# Substitutions in a minibinder against a Sphingobacterium endonuclease

The target is an endonuclease from Sphingobacterium.

Target sequence: MEKYTVYIVTDSNRTYLETGICTDINMRLAEIKDASSILFAGTARLNNMVYTEIFDNKEQAETRQQQLKHFTRMQRERLVRSKNPNWLNLTMAPAPMSNKKVVVYA

Starting binder sequence: GPPTPEEREAINEALRGLFARARRHLKKIGQLDVFEDIYRVYAAGDDKLLLAVIARHAAKGSVFLRIIYRQVERLLKARNQ

Predicted starting complex, target first:
């Protein structure tokens, strides 16, 4: 069963709110980071995935992406806040369960 | 309201910079033909066709071209107010 993710990515200043759809979140985020680094001359990085919706059905995901594509900036912001009011980067892994044996001296 | 001459020139400079960076990358990944197809339309000044050509190439799955589409769309909108 293939999962389809409809997402919104942003930079740290929330200047850009780009929508899309993918089946491999990590690969897509890497592609977005590479593209934005080139196109914005390193001044903005689209590395914060701040919204996701996951679908089992490709047609449903494509329909939803078409809706989001037509959203205004205000509508996209409202959507993010509805489920992620603190604008956390949803693709940052939680800190791994620490084995407490790792000691880092600075 | 419509952009001032200085604002229009700043937009044109932004477009030139975007396409210069796009050319460099697309050449590097062996897709200079894609860039040239897009640039021909841009040089001709047909804004509507430009967005359509970028969208056609982006539909093949390129995240890079989708971001270009959005930036060109934004800049052309600002220039044509």
């Amino acid at each position: 069963m293939e999962k389809y993710t409809v997402y919104i990515v942003t930079d740290s200043n929330r200047t850009y709110l780009e929508t899309g759809i993918c089946t491999d979140i990590n690969m897509r985020l890497a592609e977005i980071k590479d593209a934005s680094s080139i196109l914005f001359a390193g001044t903005a990085r689209l590395n914060n995935m701040v919204y996701t919706e996951i679908f089992d059905n490709k047609e449903q995901a494509e329909t939803r992406q078409q809706q989001l594509k037509h959203f205004t900036r205000m509508q996209r912001e409202r959507l993010v806040r509805s489920k992620n009011p603190n604008w956390l980067n949803l693709t940052m892994a939680p800190a791994p369960m620490s084995n407490k044996k790792v000691v880092v001296y600075a | 309201g419509p952009p001032t001459p200085e604002e229009r020139e700043a937009i044109n400079e932004a477009l030139r910079g975007l396409f210069a960076r796009a050319r460099r990358h697309l050449k590097k990944i062996g897709q200079l033909d894609v860039f040239e197809d897009i640039y021909r339309v841009y040089a001709a000044g047909d804004d509507k066709l430009l967005l359509a050509v970028i969208a056609r190439h982006a539909a093949k799955g390129s995240v890079f071209l989708r971001i270009i589409y959005r930036q060109v769309e934004r800049l052309l909108k600002a220039r044509n107010q």

All structures and binding changes described here are computed predictions, not measurements.

## The patch around target Ile38 and Leu39

Trial 1. A quick check on changing binder isoleucine 68 to phenylalanine: gain, loss or wash?

Result: A large predicted gain, and this variant becomes the running best. Position 68, on binder helix 4, rests against target Leu39 before and after, while binder Arg21 picks up a contact with target Ile38. The larger aromatic ring may cover the hydrophobic leucine more fully.

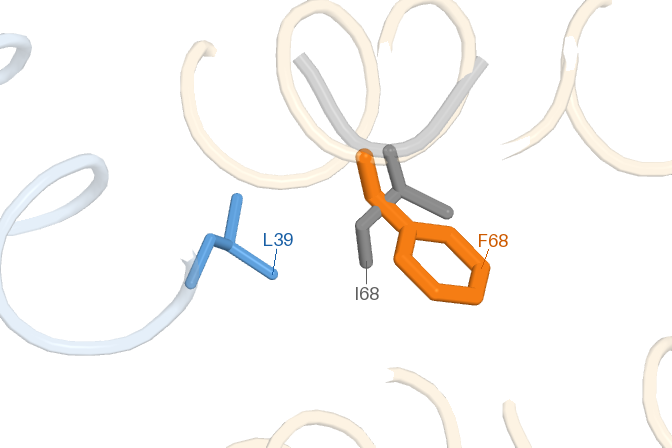
Isoleucine 68 to phenylalanine beside target Leu39, with the old side chain gray, the new one orange and the target blue. Throughout, dashed lines are the polar contacts of just the one model drawn; a bond that most other predictions lack is treated as absent in the text.

Trial 2. How do binder arginine 21 to methionine, phenylalanine 64 to asparagine and glutamine 71 to isoleucine look for binding?

Result: Poor; predicted binding deteriorates sharply, and the binder cannot be placed reliably. In the running best, Arg21 on helix 1 hydrogen bonds to the backbone of target Ile38 and Leu39, Phe64 covers target Ala35, Ile38 and Leu39, and Gln71 meets target Tyr16 and Phe40. Methionine cannot donate those bonds and asparagine offers little hydrophobic surface, so either could contribute.

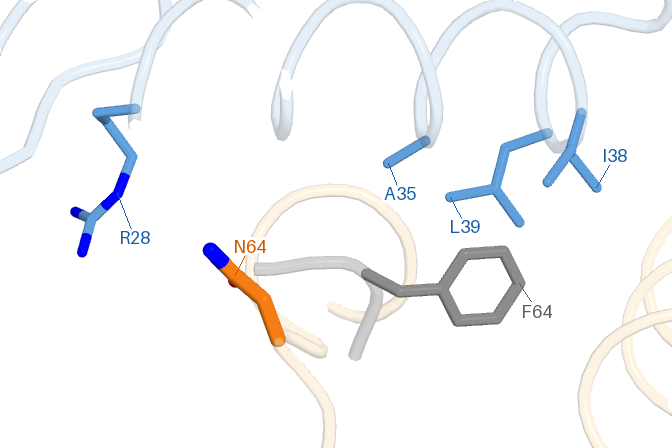
Phenylalanine 64 to asparagine, overlaid on the earlier pose, with target Ala35, Ile38 and Leu39.

Trial 3. Are binder phenylalanine 64 to tryptophan, phenylalanine 68 to leucine and arginine 70 to tyrosine likely to harm binding?

Result: Yes, they are predicted to be very harmful, with no dependable bound arrangement. Both phenylalanines normally touch target Leu39, and binder Arg70 forms a salt bridge with target Glu18. The variant reshapes the hydrophobic surface and removes a charge at once, so the costs cannot be separated.

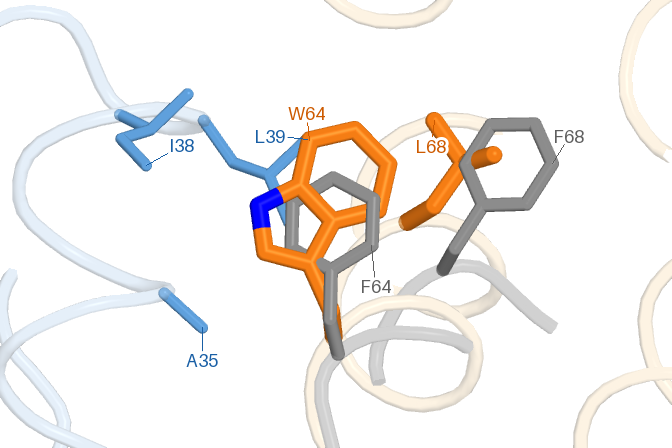
Phenylalanine 64 to tryptophan and phenylalanine 68 to leucine, with target Ala35, Ile38 and Leu39.

Trial 4. Is binding enhanced by binder arginine 21 to glutamine, valine 63 to glutamate and isoleucine 67 to tryptophan?

Result: No, predicted binding is greatly diminished, and the binder's placement is uncertain. In the running best, Val63 lies against target Arg28, Glu31 and Ile32, while Ile67 nestles among target Ile32, Leu39, Phe40 and Leu46. Glutamate might repel Glu31, tryptophan might be too bulky, and glutamine might fall short of the target backbone.

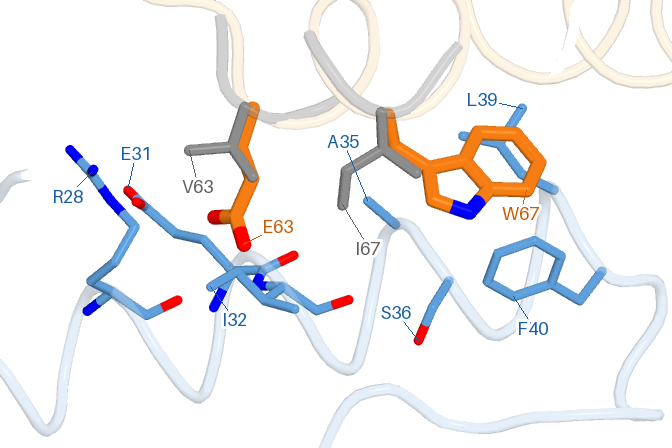
Isoleucine 67 to tryptophan and valine 63 to glutamate, overlaid on the earlier pose, with target Arg28, Glu31, Ile32 and Leu39.

Trial 5. What is the effect on binding of binder phenylalanine 64 to isoleucine, isoleucine 67 to valine and phenylalanine 68 to valine?

Result: Unfavourable: modelled binding suffers badly, and no trustworthy complex emerges. All three original side chains touch target Leu39, and each replacement is smaller. Hydrophobic character alone is apparently insufficient, and the cluster's overall size and shape probably matter too.

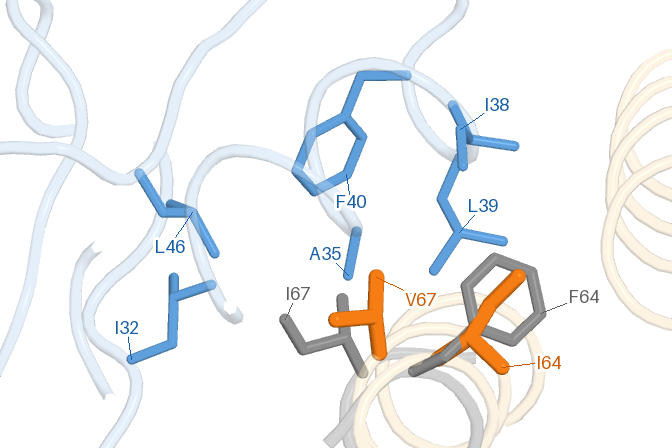
Isoleucine 67 to valine and phenylalanine 64 to isoleucine, overlaid on the earlier pose, with target Ile32, Ile38 and Leu39.

Trial 6. If leucine 18 to isoleucine, arginine 21 to tryptophan and arginine 70 to tyrosine went into the binder, would the complex be more or less stable?

Result: Much less stable, by prediction, with no settled binding position. Binder Leu18 normally reaches target Leu39 from helix 1. Branching it differently may disturb that fit, while the other substitutions remove the arginines that bond to the target's backbone and its Glu18.

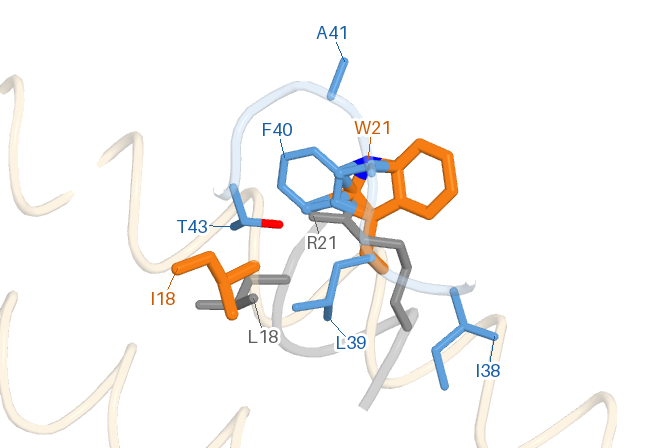
Arginine 21 to tryptophan and leucine 18 to isoleucine, with target Ile38, Leu39 and Ala41.

Trial 7. A quick check on binder arginine 21 to isoleucine, arginine 70 to lysine and glutamine 71 to tyrosine: gain, loss or wash?

Result: A large predicted loss, with the new contacts too uncertain to read. Lysine keeps a positive charge for target Glu18, but isoleucine's side chain cannot hydrogen bond to the target backbone. Tyrosine may also crowd the space beside target Tyr16.

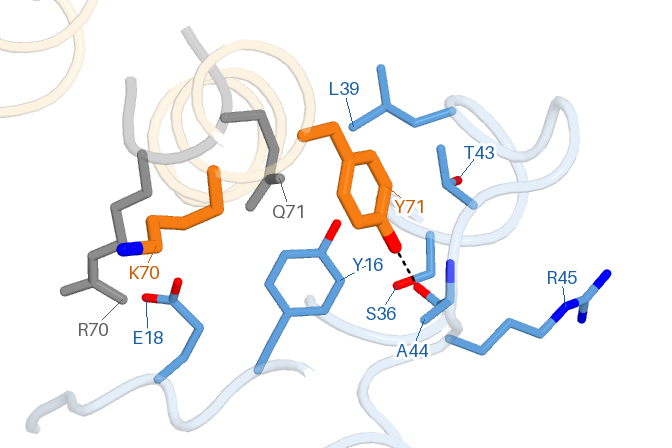
Glutamine 71 to tyrosine and arginine 70 to lysine, with target Tyr16, Glu18 and Leu39.

Trial 8. How does binder isoleucine 67 to valine, on its own, look for binding?

Result: Poor; computed binding deteriorates greatly. Valine, shorter by one carbon, keeps target Leu39 and adds Ala35, but no longer reaches target Ile32, Phe40 or Leu46. That lost packing may be costly with the neighbouring binder residues as they stand here.

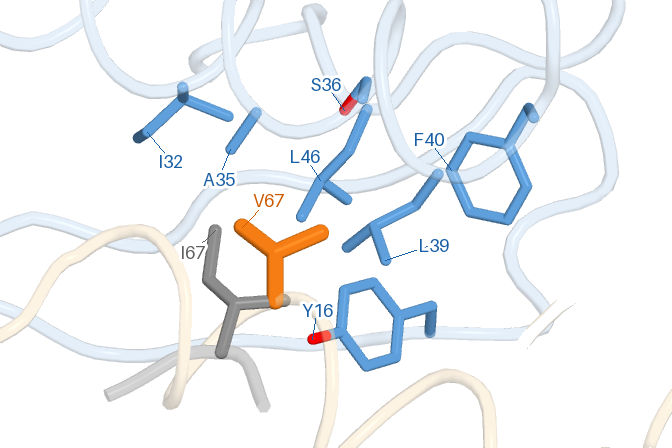
Isoleucine 67 to valine, with target Ile32, Ala35, Leu39, Phe40 and Leu46.

## Around target Asp34, Glu31 and Glu18

Trial 9. Are binder histidine 25 to arginine, arginine 70 to aspartate and alanine 78 to arginine likely to harm binding?

Result: No, they are predicted to be beneficial, and all three join Phe68 in the running best. Arg25, on binder helix 1, keeps histidine's contact with target Ile38 and adds a salt bridge to target Asp34. Binder Asp70 replaces the salt bridge to target Glu18 with a like-charge pairing, although binder Gln71 now hydrogen bonds to that glutamate. Position 78 makes no lasting contact either way. The new bonds may outweigh the repulsion, but no substitution earns the credit alone.

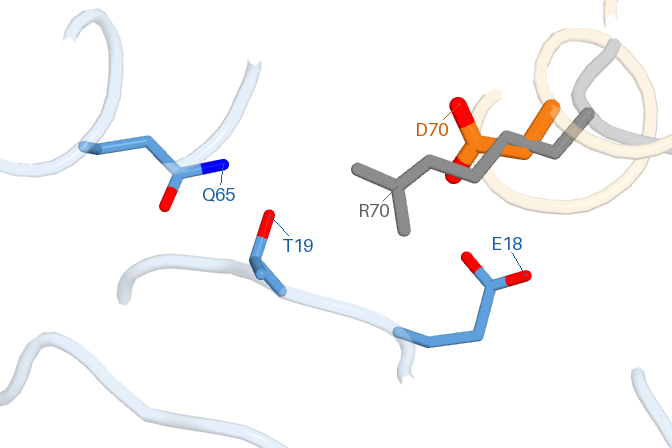
Arginine 70 to aspartate, with target Glu18, Thr19 and Gln65.

Trial 10. Is binding enhanced by binder leucine 18 to phenylalanine, arginine 25 to lysine and phenylalanine 64 to tyrosine?

Result: No, it is predicted to be severely diminished, and the binder finds no convincing position. Each change looks conservative, yet together they add bulk and a hydroxyl near target Leu39 and shorten the side chain reaching target Asp34. Any of these could spoil a close fit.

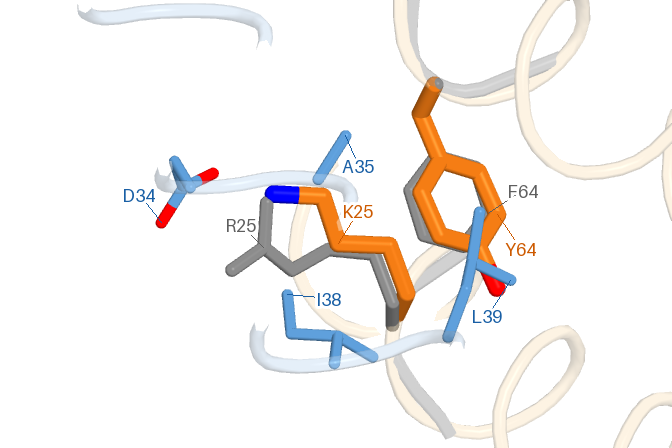
Phenylalanine 64 to tyrosine and arginine 25 to lysine, overlaid on the earlier pose, with target Asp34, Ile38 and Leu39.

Trial 11. What is the effect on binding of binder valine 63 to asparagine?

Result: Unfavourable: predicted binding suffers heavily, and this single substitution leaves the complex ill defined. Valine contacts target Arg28, Glu31 and Ile32. Although two of these are charged, their carbon chains probably join Ile32 in a nonpolar surface that suits an amide poorly.

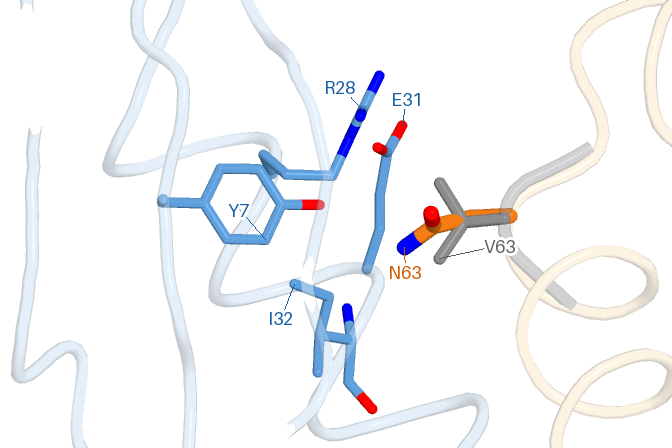
Valine 63 to asparagine, overlaid on the earlier pose, with target Arg28, Glu31 and Ile32.

Trial 12. If leucine 18 to methionine, arginine 21 to glycine and aspartate 70 to leucine went into the binder, would the complex be more or less stable?

Result: Far less stable in the prediction, and the binder shifts. Met18 meets target Ala41 instead of Leu39, Gly21 loses the backbone hydrogen bonds and only grazes target Ile38, and Leu70 leans on target Tyr16 and Glu18. That glutamate gains a salt bridge from binder Arg66 but loses its bond to binder Gln71. A loosened helix 1 is one plausible cause.

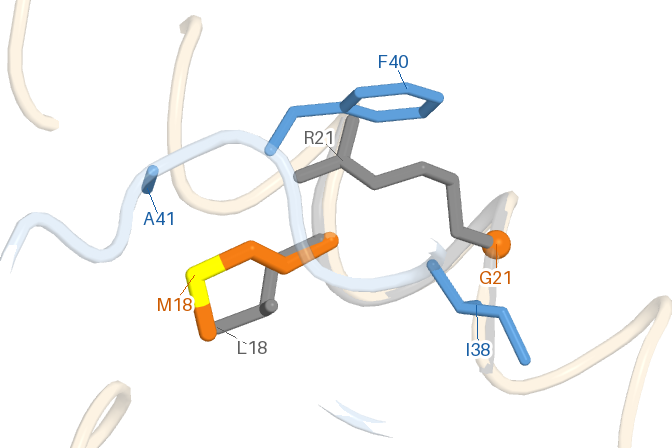
Arginine 21 to glycine and leucine 18 to methionine, with the old binder overlaid on the new pose, beside target Ile38, Phe40 and Ala41.

Trial 13. A quick check on binder arginine 66 to leucine: gain, loss or wash?

Result: A predicted wash, so the running best keeps Arg66. This helix 4 arginine only brushes target Thr19, and leucine has no persistent contact, suggesting there is little to lose. A salt bridge appears between binder Asp70 and target Lys69 without a clear net benefit.

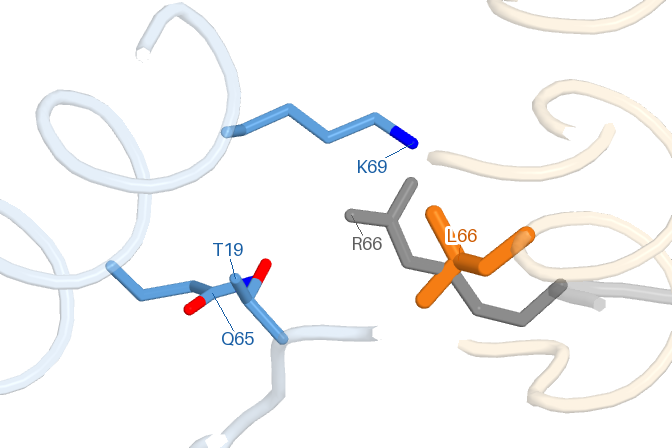
Arginine 66 to leucine, with target Thr19, Gln65 and Lys69.

Trial 14. How does binder aspartate 70 to isoleucine look for binding?

Result: Poor; modelled binding deteriorates steeply. Isoleucine removes the like charge and sits against target Tyr16 and Glu18. New contacts include a salt bridge from binder Arg66 to Glu18 and a hydrogen bond from binder Arg74 to Tyr16. However, binder Arg21 loses its bond to the target Leu39 backbone, and binder Gln71 its bond to Glu18. Those losses, or a nonpolar group covering a carboxylate, may outweigh the gains.

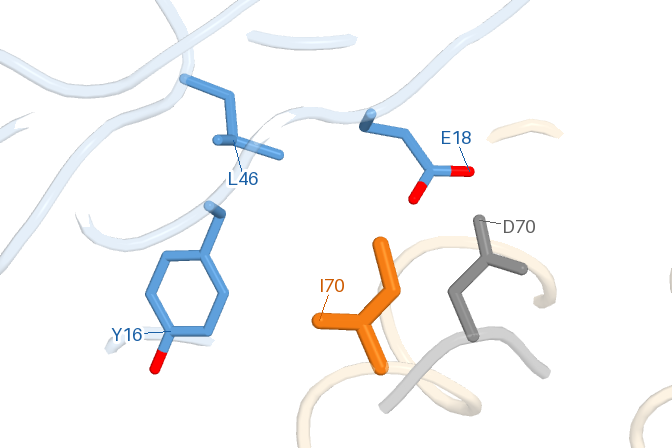
Aspartate 70 to isoleucine, with target Tyr16, Glu18 and Leu46.

Trial 15. Is binder arginine 25 to leucine likely to harm binding?

Result: Yes, severe harm is predicted, and no reliable binding mode remains. Arginine pairs with target Asp34 while lying against Ile38, and leucine cannot form that salt bridge. Since earlier designs manage with histidine, placing a wholly nonpolar group near the aspartate may be part of the problem.

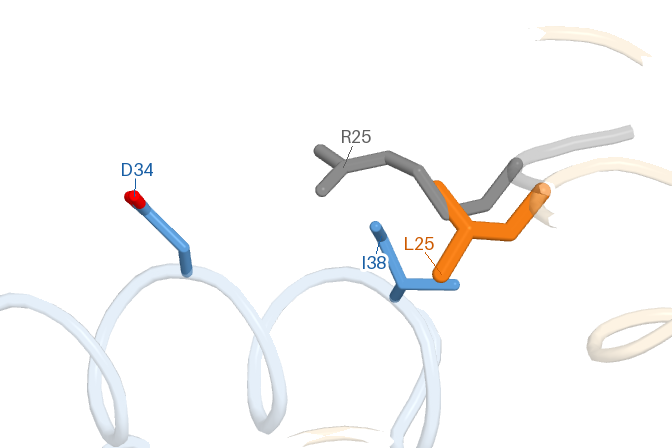
Arginine 25 to leucine, with target Asp34 and Ile38.

## Along the face of binder helix 4

Trial 16. Is binding enhanced by binder glutamine 71 to asparagine?

Result: No, predicted binding is diminished. The shorter amide still hydrogen bonds to target Glu18 and touches Phe40, but loses contact with target Tyr16. Glutamine's extra reach appears useful.

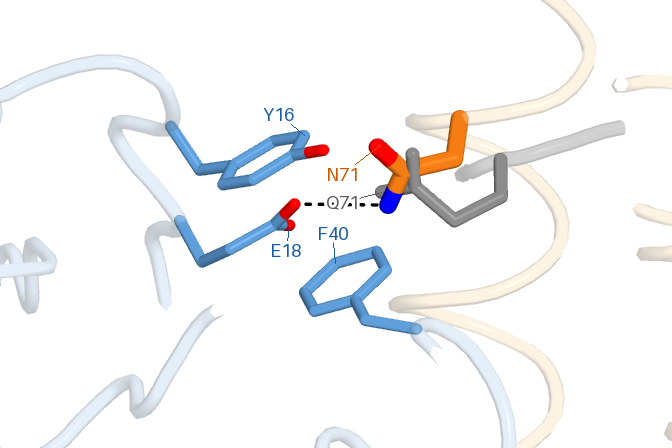
Glutamine 71 to asparagine, with target Tyr16, Glu18 and Phe40.

Trial 17. What is the effect on binding of binder valine 63 to leucine, phenylalanine 64 to tryptophan and isoleucine 67 to glutamate?

Result: Unfavourable: computed binding suffers greatly, and the binder's position is unresolved. Glutamate brings a charge to where isoleucine meets target Ile32 and Leu39, and burying a charge is usually costly. The two enlarged neighbours may also crowd the target helix.

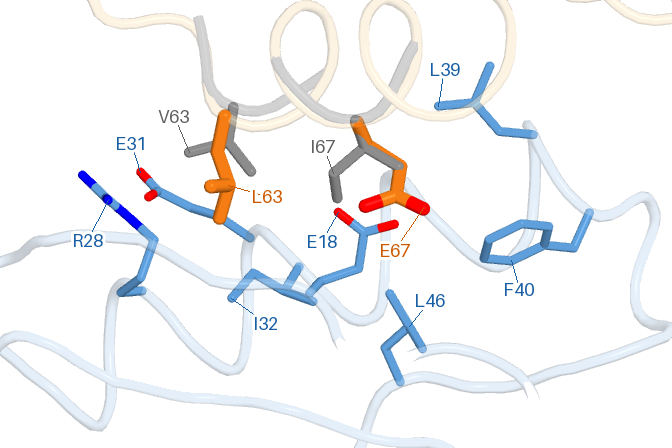
Isoleucine 67 to glutamate and valine 63 to leucine, overlaid on the earlier pose, with target Arg28, Glu31, Ile32 and Leu39.

Trial 18. If arginine 66 to glutamate, isoleucine 67 to valine and aspartate 70 to asparagine went into the binder, would the complex be more or less stable?

Result: More stable, by prediction, and this becomes the running best. Binder Asn70 replaces the like-charge pairing with a hydrogen bond to target Glu18, while binder Gln71 gives up its own. Glu66 only skims target Tyr7 and Arg28. Val67 keeps target Leu39 and trades Ile32 for Ala35 and Ser36. Valine fares badly alone in trial 8, so its effect either depends on its neighbours or is offset here. Relieved repulsion is a plausible, but unisolated, source of the gain.

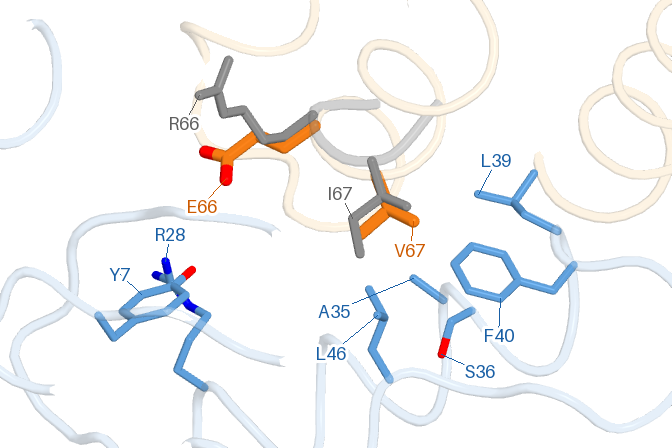
Isoleucine 67 to valine and arginine 66 to glutamate, with target Tyr7, Arg28, Ala35, Ser36 and Leu39.

## The whole interface

The trial 18 design is the best overall, with far better predicted binding than the start. It carries Arg25, Glu66, Val67, Phe68, Asn70 and Arg78 from trials 1, 9 and 18.

Final binder sequence: GPPTPEEREAINEALRGLFARARRRLKKIGQLDVFEDIYRVYAAGDDKLLLAVIARHAAKGSVFLEVFYNQVERLLKRRNQ

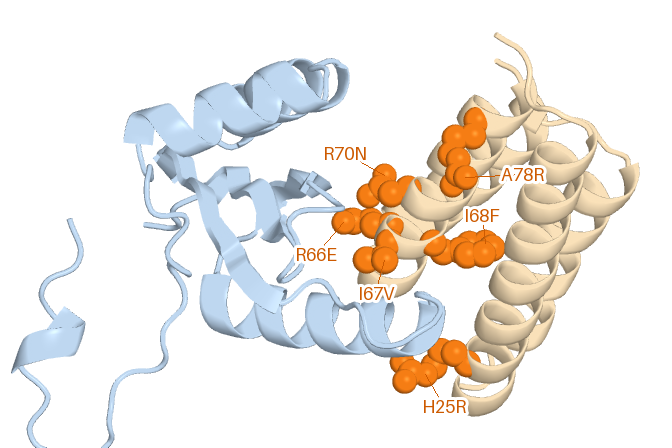
The final complex, with the target pale blue, the binder pale orange and side chains that differ from the start as orange spheres.

The predictions favour a close hydrophobic fit around target Leu39, supplied by binder Leu18, Phe64, Val67 and Phe68, with Val63 alongside on target Ile32. Single substitutions support phenylalanine at 68 and valine at 63, while the choice between isoleucine and valine at 67 seems to depend on context.

Around that core, they favour polar partners: binder Arg21 for the backbone of target Ile38 and Leu39, Arg25 for target Asp34, a neutral amide at 70 for target Glu18, and glutamine at 71 beside target Phe40. The case for Leu18, Arg21, Phe64 and Asn70 rests on contacts and combined substitutions. Binder positions 66 and 78 make little direct contact.

The predictions argue against asparagine at binder position 63, a shorter amide at 71, aliphatic side chains at 25 or 70, and shrinking or enlarging several core residues at once.